Antibody mutations against Immunity protein 8

The target is Immunity protein 8 from Gammaproteobacteria.

Target sequence: MKAILKELSSDFYDLDNYYPDNECFSLSLLLRIGTEDSNSADNFDLFVCSPKWISENVWEPRIFRHTLITREYNINEIKKVINSYIAKCDGNSWLEIAGKLSCYFAWEYENYHF

Starting antibody Fv, numbered sequentially along each chain: VH: QVQLVQSGAEVKKPGSSVKVSCKASGGSINNYLISWVRQAPGQGLEWMGWIYHEARSTNYAQKFQGRVIITADESSNTAYMELNSLKSEDTAVYYCAKSEYEFDYDTMAWIMLPLDIWGQGTMVTVSS VL: DIVLTQTPLSLPVSLGDQASISCRSSQSHRDSRSRSYYHWYLQKPGQSPKLLIYKASNRFSGVPDRFSGSGSGTDFTLKISRVEAEDLGVYFCSQSIRRLPITFGAGTKLELK

Modelled complex:
Amino acid sequence: MKAILKELSSDFYDLDNYYPDNECFSLSLLLRIGTEDSNSADNFDLFVCSPKWISENVWEPRIFRHTLITREYNINEIKKVINSYIAKCDGNSWLEIAGKLSCYFAWEYENYHF
Amino acid sequence: QVQLVQSGAEVKKPGSSVKVSCKASGGSINNYLISWVRQAPGQGLEWMGWIYHEARSTNYAQKFQGRVIITADESSNTAYMELNSLKSEDTAVYYCAKSEYEFDYDTMAWIMLPLDIWGQGTMVTVSS
Amino acid sequence: DIVLTQTPLSLPVSLGDQASISCRSSQSHRDSRSRSYYHWYLQKPGQSPKLLIYKASNRFSGVPDRFSGSGSGTDFTLKISRVEAEDLGVYFCSQSIRRLPITFGAGTKLELK
């Protein structure tokens, strides 16, 4: 059983028509991820930022989870990296796959008891 | 320091349109999410949509999709809400209000902050 | 859309009383950090709404410390430790969850007995 990215979007940006074009940026991405054989998908969040954004905005020590760091904004390269990590997350059930995905992407049910 | 000043009250006939303005001072409208919220007499608050002009992004409540157009003009520092095909049920006070898009360390996400500055409101009356 | 249910809809008080207003969200599944999306507003007669509490528990600038907010998940509470005359009006809870329409509770009218 394998996971695939079904949709990638931003809460406040139209990724098809607008994106940051400098080296100091950050944004939140919504990933809809599910299995190849189903139309269902769960929501996962990914924070994307540049080293320059971290340098300018993060003055206190912090542990970052579920974060993609890239020097330049390129949505196609970001998608490529996302898909490479999703491809590593296989299993015998969706819960097993989602558990592996949650190492990289913030799963909407991370703390939920099923 | 940031203030939002709206255009004056309007009386309209059913089937016509209204365009309410919301001028910002003490900050650039391009940097804000500007929401439009209405309140019918004696009723609660109803969100209509927002514009985030910097990101070229709008979002409309489904109830108003196709009837509302929210725009902004950076040169005049003014946002606008146009509501078409007016009905008597559209009689309300129309507010503009701003929020900001902020990174929230608790959620590790960019979120919309609450509506912290509100315009004074514009009464729109729709009557025959 | 998220429905916010406020209780009570009317809250008669005497000055100096403690007041408590509840807001419950109809959300079916969620971001694990829901607190960041819930806020409280006060609208006095003839005025625009004013922000009181944001992200469930943070007082906005200039809001007296007799106001406090709490809650998580789907249940949120606003408390006033000692009601004063300037606190009378209609209180709205609100949510600004990502990708969803902004919604408001129906309001709770805080009024003198």
């Amino acid at each position: 059983m394998k996971a695939i990215l079904k949709e990638l979007s931003s809460d406040f940006y139209d990724l098809d028509n607008y994106y940051p074009d400098n080296e100091c940026f950050s944004l939140s991405l919504l990933l809809r991820i599910g299995t190849e054989d189903s139309n269902s998908a769960d929501n996962f969040d990914l924070f994307v930022c540049s080293p320059k954004w971290i340098s300018e905005n993060v003055w206190e020590p912090r542990i970052f989870r579920h974060t993609l760091i890239t020097r330049e904004y390129n949505i196609n390269e970001i998608k490529k990296v996302i898909n490479s990590y999703i491809a590593k997350c296989d299993g015998n059930s969706w819960l097993e796959i989602a558990g592996k995905l949650s190492c990289y992407f913030a799963w909407e049910y991370e703390n939920y008891h099923f | 320091q940031v203030q939002l000043v709206q255009s004056g009250a309007e009386v309209k006939k059913p089937g016509s349109s209204v365009k309410v303005s919301c001028k910002a001072s003490g900050g650039s409208i391009n940097n804000y999410l500007i929401s439009w919220v209405r309140q019918a007499p004696g009723q609660g608050l109803e969100w209509m949509g927002w514009i985030y002009h910097e990101a070229r992004s709008t979002n409309y409540a489904q109830k108003f999709q196709g009837r509302v157009i929210i725009t902004a003009d950076e040169s005049s520092n003014t946002a606008y809400m146009e509501l078409n095909s007016l009905k008597s049920e559209d009689t309300a006070v129309y507010y503009c209000a701003k929020s900001e898009y902020e990174f929230d360390y608790d959620t590790m996400a960019w979120i919309m902050l609450p509506l912290d500055i509100w315009g004074q409101g514009t009464m729109v009356t729709v009557s025959s | 859309d998220i429905v916010l249910t406020q209780t009570p809809l009317s809250l008669p008080v005497s000055l100096g009383d403690q007041a408590s207003i509840s807001c419950r969200s109809s959300q079916s599944h969620r971001d694990s950090r829901s607190r960041s999306y819930y806020h409280w507003y006060l609208q006095k007669p003839g005025q625009s709404p004013k922000l009181l509490i944001y992200k469930a528990s943070n007082r906005f600038s200039g809001v007296p410390d007799r106001f406090s907010g709490s809650g998580s998940g789907t249940d949120f509470t606003l408390k006033i430790s000692r009601v004063e005359a300037e606190d009378l009006g209609v209180y709205f809870c609100s949510q600004s969850i990502r990708r969803l329409p902004i919604t408001f509770g129906a309001g709770t009218k805080l009024e003198l007995k």

Every binding outcome here is computed from structures that are themselves predicted, so nothing is measured.

What does light-chain R33Y do to a CDR-L1 position where arginine has no stable contact with the target?

Prediction: The variant is predicted to bind far better and becomes the reference, the design on which the next mutation is made. Tyrosine makes no stable contact either, but the antibody shifts. Heavy-chain Ala55 and Ser57 meet target Phe12, and heavy-chain Tyr105 meets target Val58, while light-chain Arg98 loses its packing against target Asp11. The benefit appears to be indirect.

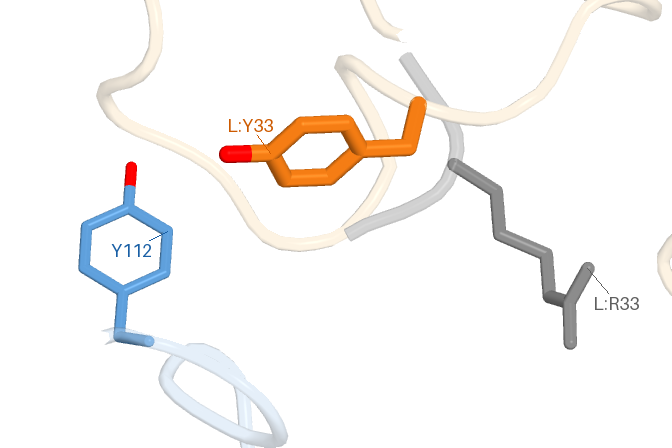
Light-chain R33Y is shown with target Tyr112, with the old side chain gray, the new one orange and the target blue. Here and below, any dashes link polar atoms that lie close in one sampled model; the text goes by what most predictions agree on, which may be fewer bonds.

Heavy-chain Ser57 lies against target Phe12, and heavy-chain Phe103 against target Phe47 and Trp53. What follows from S57E and F103D together?

Prediction: Predicted affinity decreases sharply, and the reference stays. The variant cannot be placed reliably on the target. Putting carboxylates against aromatic surfaces is probably costly, though neither mutation can be blamed alone.

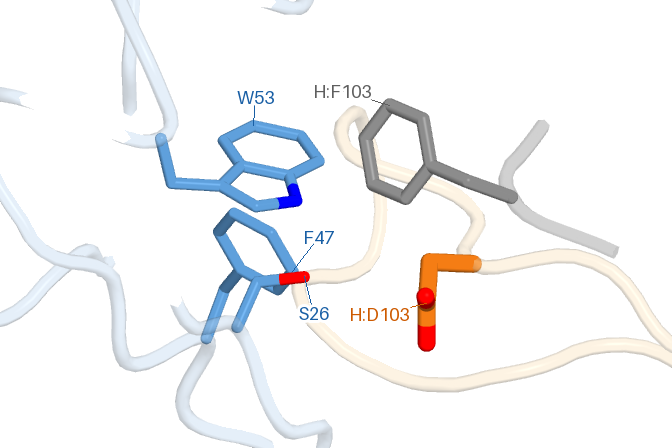
Heavy-chain F103D is overlaid on the reference pose with target Ser26, Phe47 and Trp53.

In CDR-H3, heavy-chain Trp110 hydrogen-bonds to target Ser26 and, through its backbone, to target Ser28. How does W110Q fare?

Prediction: It is expected to hurt and is dropped. Glutamine keeps both bonds and touches target Phe47, but heavy-chain Ala55 and Ser57 leave target Phe12. Since the bonds survive, the broad indole ring probably contributes shape and nonpolar bulk that glutamine lacks.

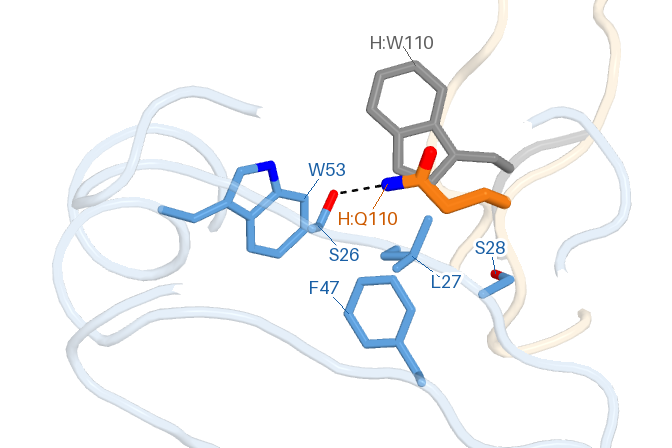
Heavy-chain W110Q appears with target Ser26, Leu27, Ser28, Phe47 and Trp53.

Heavy-chain Asp106, also in CDR-H3, only grazes target Arg62. What is the effect of D106G?

Prediction: The variant is expected to be a much weaker binder, so aspartate stays. Glycine has no lasting target contact. Heavy-chain Ala55 and Ser57 lose target Phe12, and light-chain Arg30 loses its salt bridge to target Asp45. Such scattered losses suggest that aspartate supports a loop shape that flexible glycine does not hold.

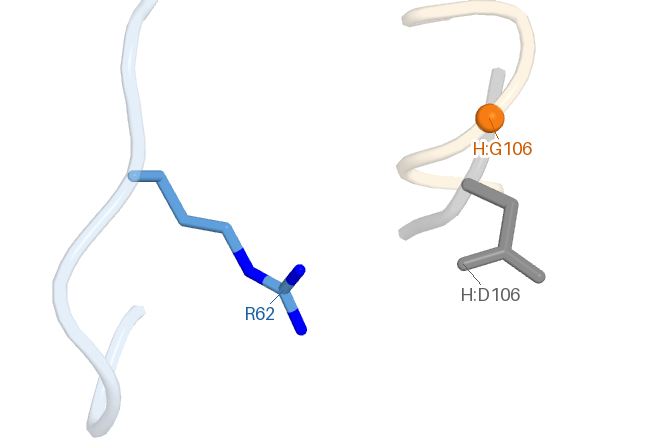
Heavy-chain D106G is drawn with target Arg62.

What happens with heavy-chain Y101I, at a CDR-H3 position where tyrosine rests against target Phe12?

Prediction: Predicted affinity increases, making this the reference. Isoleucine reaches both Phe12 and Tyr13 of the target. Heavy-chain Tyr52 gains target Tyr13 and heavy-chain Met112 gains target Phe12, although some other packing at target Phe12 and Val58 is lost. A compact, branched side chain may let its neighbours fit more closely around the target's rings.

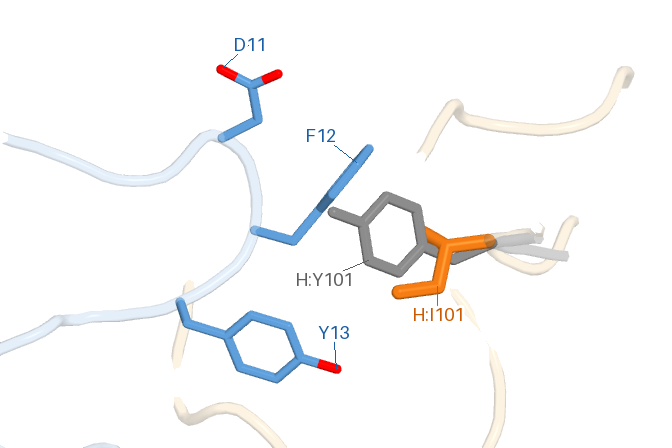
Heavy-chain Y101I is shown with target Asp11, Phe12 and Tyr13.

Heavy-chain Leu33 in CDR-H1 also touches target Phe12. How does L33S compare?

Prediction: This variant is predicted to bind far worse and is set aside. Serine has no settled contact, and heavy-chain Ile101 loses target Tyr13. Light-chain Arg98 gains a salt bridge to target Asp11, but the small polar serine probably leaves a costly gap in the nonpolar wall around target Phe12.

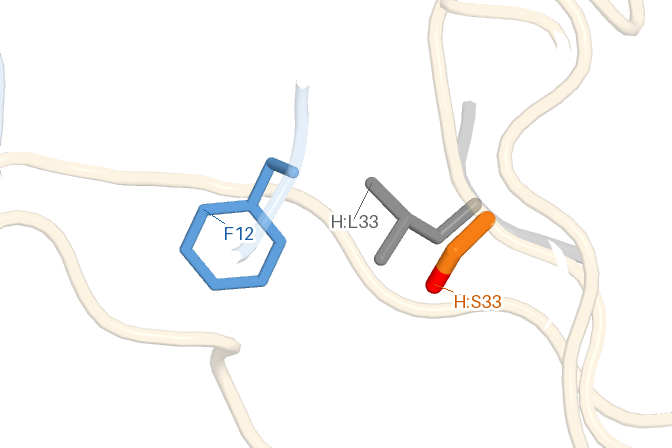
Heavy-chain L33S appears with target Phe12.

Heavy-chain Leu33 contacts target Phe12, while heavy-chain Ala55 in CDR-H2 contacts target Tyr13. What comes of combining L33I and A55G?

Prediction: The pair is expected to help, and both enter the reference. Isoleucine keeps the contact with target Phe12, and glycine forms a backbone-to-backbone hydrogen bond with target Asp14. Heavy-chain Ser57 regains target Phe12, and light-chain Arg30 bonds to the backbone of target Ala106. Glycine may allow a closer approach, but the two contributions cannot be separated.

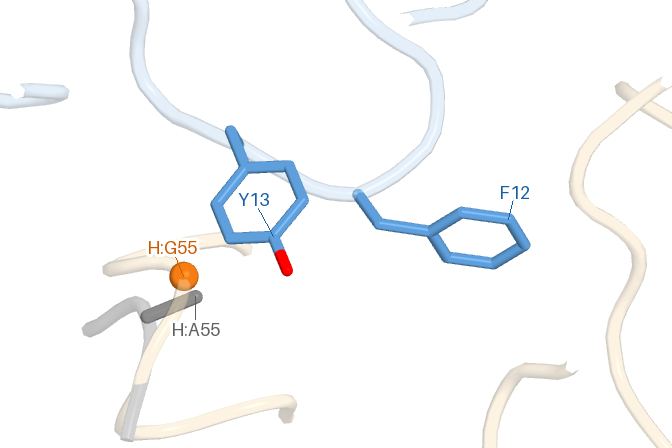
Heavy-chain A55G is drawn with target Phe12 and Tyr13.

Heavy-chain Glu54 in CDR-H2 has no consistent partner on the target. What does reversing its charge with E54R do?

Prediction: Predicted affinity is about unchanged, and the reference stays. Arginine just brushes target Tyr18. Hydrogen bonds to the target backbone appear elsewhere, while heavy-chain Ser57 loses target Phe12. The position seems too peripheral for its charge to matter much.

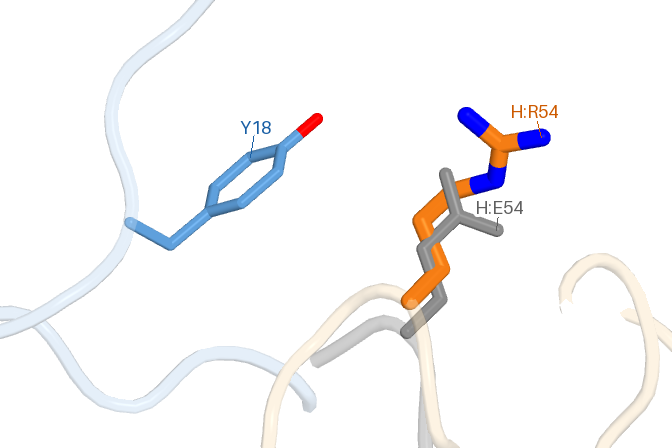
Heavy-chain E54R is shown with target Tyr18.

Heavy-chain Tyr105 in CDR-H3 hydrogen-bonds to the backbone of target Asn57. It also lies against target Arg62 and bonds to it through its own backbone. How does Y105H fare?

Prediction: It is predicted to bind about as well and is not adopted. Histidine retains only the backbone bond to target Arg62. This suggests that the bond to target Asn57 brings little net benefit, as is common when water can make a similar bond.

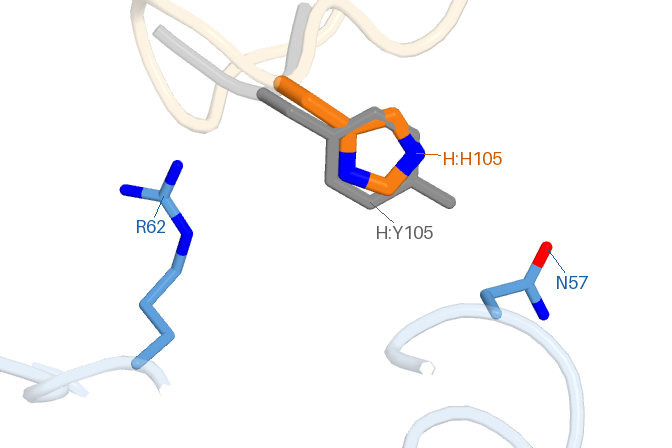
Heavy-chain Y105H appears with target Asn57 and Arg62.

Heavy-chain Ile101 sits against target Phe12 and Tyr13. What is the effect of I101F?

Prediction: A large decrease in predicted affinity leaves isoleucine in place. Phenylalanine touches the same residues, so the contacts do not explain the result. Given that isoleucine is also favored over tyrosine here, the space may suit a branched aliphatic group better than a ring.

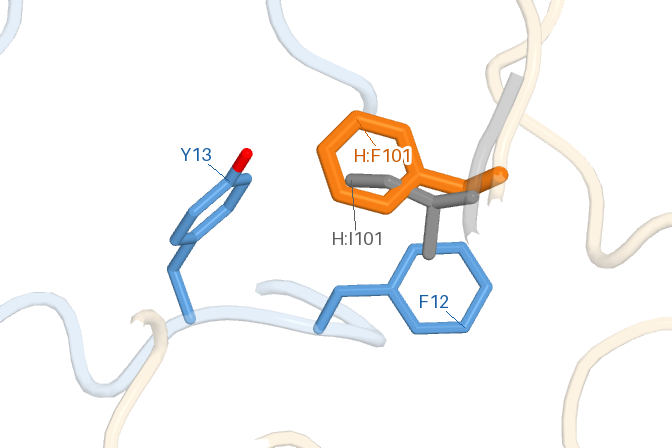
Heavy-chain I101F is drawn with target Phe12 and Tyr13.

Heavy-chain Trp110 now touches target Phe12 and Leu27 and bonds to target Ser26 and Ser28. Light-chain Arg99 in CDR-L3 lies against target Asp11 and Leu30 and forms salt bridges to target Asp11 and Asp45. What do heavy-chain W110S and light-chain R99M do together?

Prediction: The variant is expected to be a weaker binder, and neither mutation is kept. Serine touches target Phe12 and bonds to target Ser28, but loses target Ser26 and Leu27. Methionine keeps only target Leu30, and light-chain Arg30 also loses its bridge to target Asp45. Lost ring surface, lost charge pairing or both could be responsible.

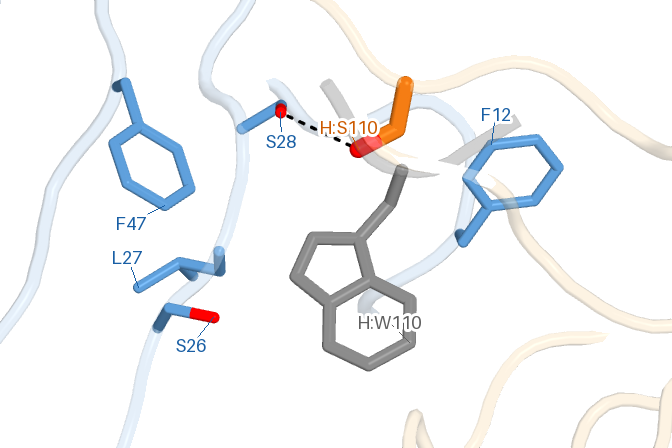
Heavy-chain W110S is shown with target Phe12, Ser26, Leu27, Ser28 and Phe47.

In CDR-H2, heavy-chain Trp50 leans against target Phe12. What happens with W50L?

Prediction: The mutation is expected to hurt, so tryptophan stays. Leucine makes no stable target contact, although heavy-chain Arg56 picks up target Asn17. Being hydrophobic seems insufficient here, probably because the side chain also needs the reach of the larger ring.

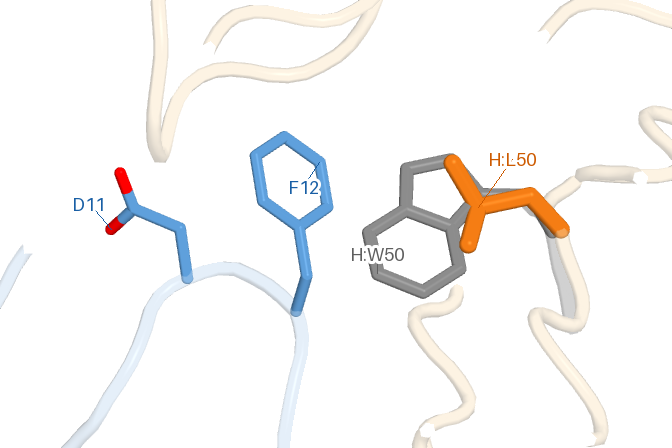
Heavy-chain W50L appears with target Asp11 and Phe12.

Heavy-chain Gly55 shares a backbone hydrogen bond with target Asp14. How does G55E compare?

Prediction: The variant is predicted to bind worse, and glycine remains. Glutamate contacts target Tyr13, but the backbone bond disappears. Heavy-chain Tyr52 and Ile101 lose target Tyr13, and heavy-chain Ser57 loses target Phe12. The added side chain may hold the backbones apart, and its charge may be unwelcome near target Asp14.

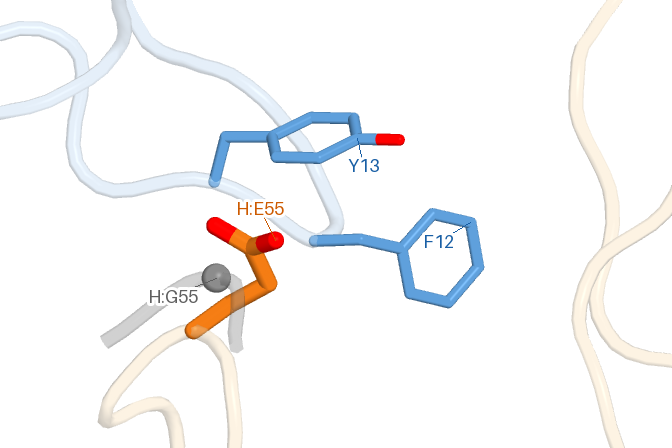
Heavy-chain G55E is drawn with target Phe12 and Tyr13.

Heavy-chain Tyr105 bonds to target Asn57 and Arg62 and rests against the latter. What does removing its hydroxyl with Y105F do?

Prediction: This variant is expected to be a stronger binder and becomes the reference. Phenylalanine gives up both hydrogen bonds and settles against target Val58 and Arg62. A plain ring probably suits the valine and the hydrocarbon stretch of the arginine, without the cost of stripping water from a hydroxyl.

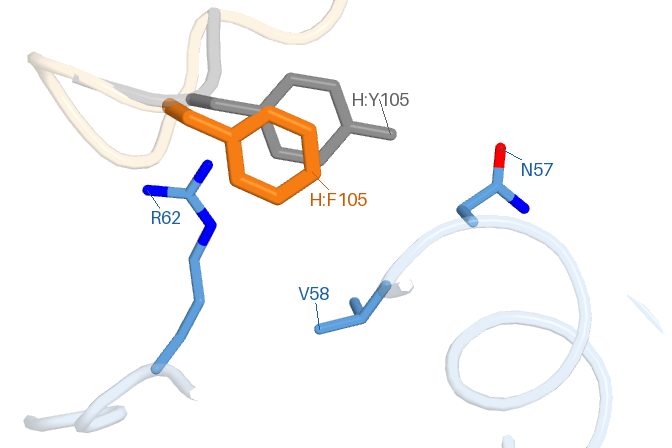
Heavy-chain Y105F is shown with target Asn57, Val58 and Arg62.

Light-chain Arg99 touches target Asp11 and Leu30 and pairs its charge with target Asp11 and Asp45. What follows from R99K?

Prediction: Predicted affinity decreases, and arginine is retained. Lysine hydrogen-bonds to target Ser9 and touches target Asp11, but the salt bridges and the contact with target Leu30 are gone. Arginine's wide guanidinium group can probably span the two aspartates in a way that lysine's single amine cannot.

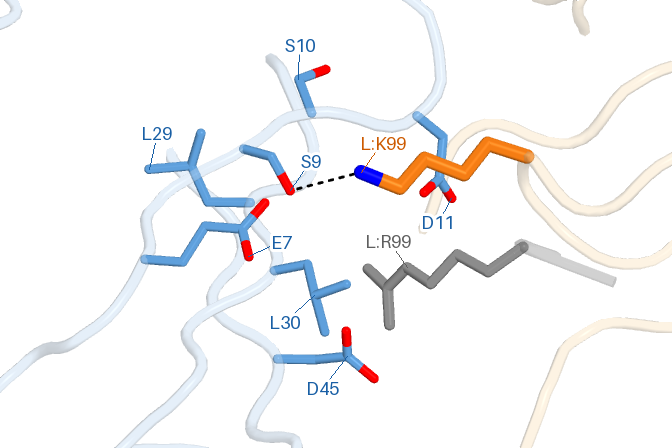
Light-chain R99K appears with target residues including Ser9, Asp11, Leu30 and Asp45.

Heavy-chain Phe105 lies against target Val58 and Arg62. How does F105R fare?

Prediction: It is predicted to bind worse and is not carried forward. Arginine restores the hydrogen bonds that tyrosine makes to target Asn57 and Arg62, but lacks the ring's packing. Those bonds again seem to be worth little, and a positive charge beside target Arg62 may add repulsion.

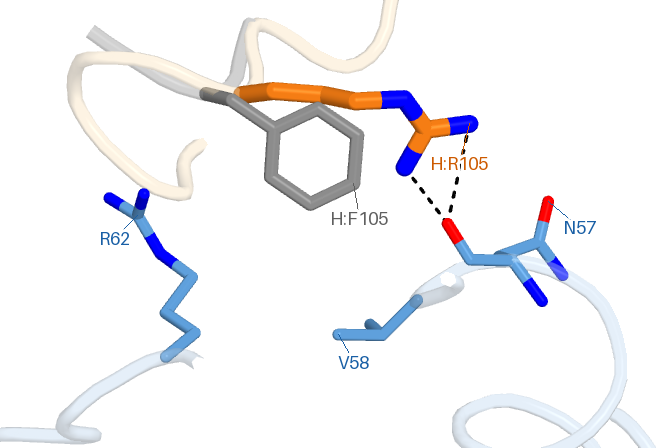
Heavy-chain F105R is drawn with target Asn57, Val58 and Arg62.

Light-chain Tyr33 has no persistent contact with the target. What is the effect of Y33E?

Prediction: It is expected to make little difference, so the reference keeps tyrosine. Glutamate has no persistent contact either. With such unlike residues faring alike, the earlier gain from light-chain R33Y may owe more to removing arginine than to adding tyrosine.

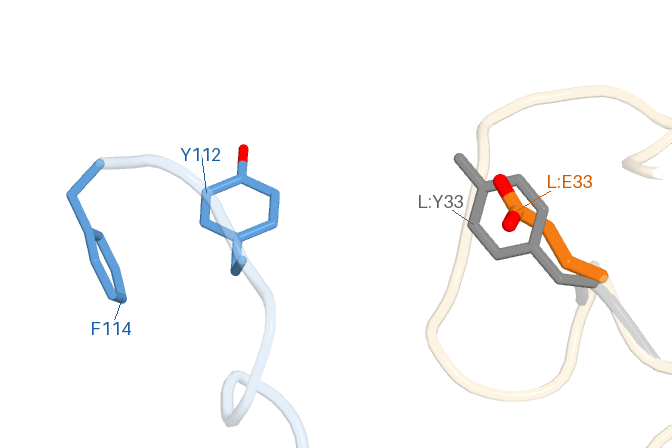
Light-chain Y33E is shown with target Tyr112 and Phe114.

The best design overall carries light-chain R33Y with heavy-chain L33I, A55G, Y101I and Y105F. It is predicted to bind far better than the starting antibody, and its interface is modelled with confidence.

Final sequence: VH: QVQLVQSGAEVKKPGSSVKVSCKASGGSINNYIISWVRQAPGQGLEWMGWIYHEGRSTNYAQKFQGRVIITADESSNTAYMELNSLKSEDTAVYYCAKSEIEFDFDTMAWIMLPLDIWGQGTMVTVSS VL: DIVLTQTPLSLPVSLGDQASISCRSSQSHRDSYSRSYYHWYLQKPGQSPKLLIYKASNRFSGVPDRFSGSGSGTDFTLKISRVEAEDLGVYFCSQSIRRLPITFGAGTKLELK

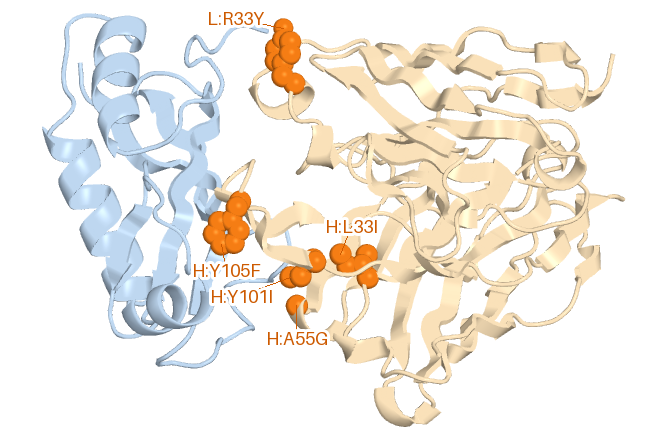
The whole final complex shows the target in pale blue and the antibody in pale orange, with mutated side chains as orange spheres.

The predictions favor a closely fitted, mostly nonpolar surround for target Phe12 and Tyr13. On the heavy chain, that means leucine or isoleucine at 33, tryptophan at 50 and isoleucine rather than an aromatic residue at 101. Heavy-chain Tyr52 and Met112 add contacts there, though neither is varied. Glycine at heavy-chain 55 is favored over glutamate, probably because it lets the backbone reach target Asp14.

Further along heavy-chain CDR-H3, they favor Phe105 against target Val58 and Arg62, Trp110 along the target strand from Ser26 to Ser28, and Asp106 despite its slight contact. Heavy-chain Phe103 covers target Phe47 and Trp53, though its value is tested only in a paired mutation. On the light chain, they favor Arg99 for pairing with target Asp11 and Asp45, and tyrosine or glutamate at 33.

The changes to avoid, by these predictions, are shrinking heavy-chain 33, 50 or 110, putting acidic groups against the target's aromatic patches, and placing glycine at heavy-chain 106. Arginine is disfavored at heavy-chain 105 and light-chain 33, while at light-chain 99 even its replacement by lysine lowers predicted affinity.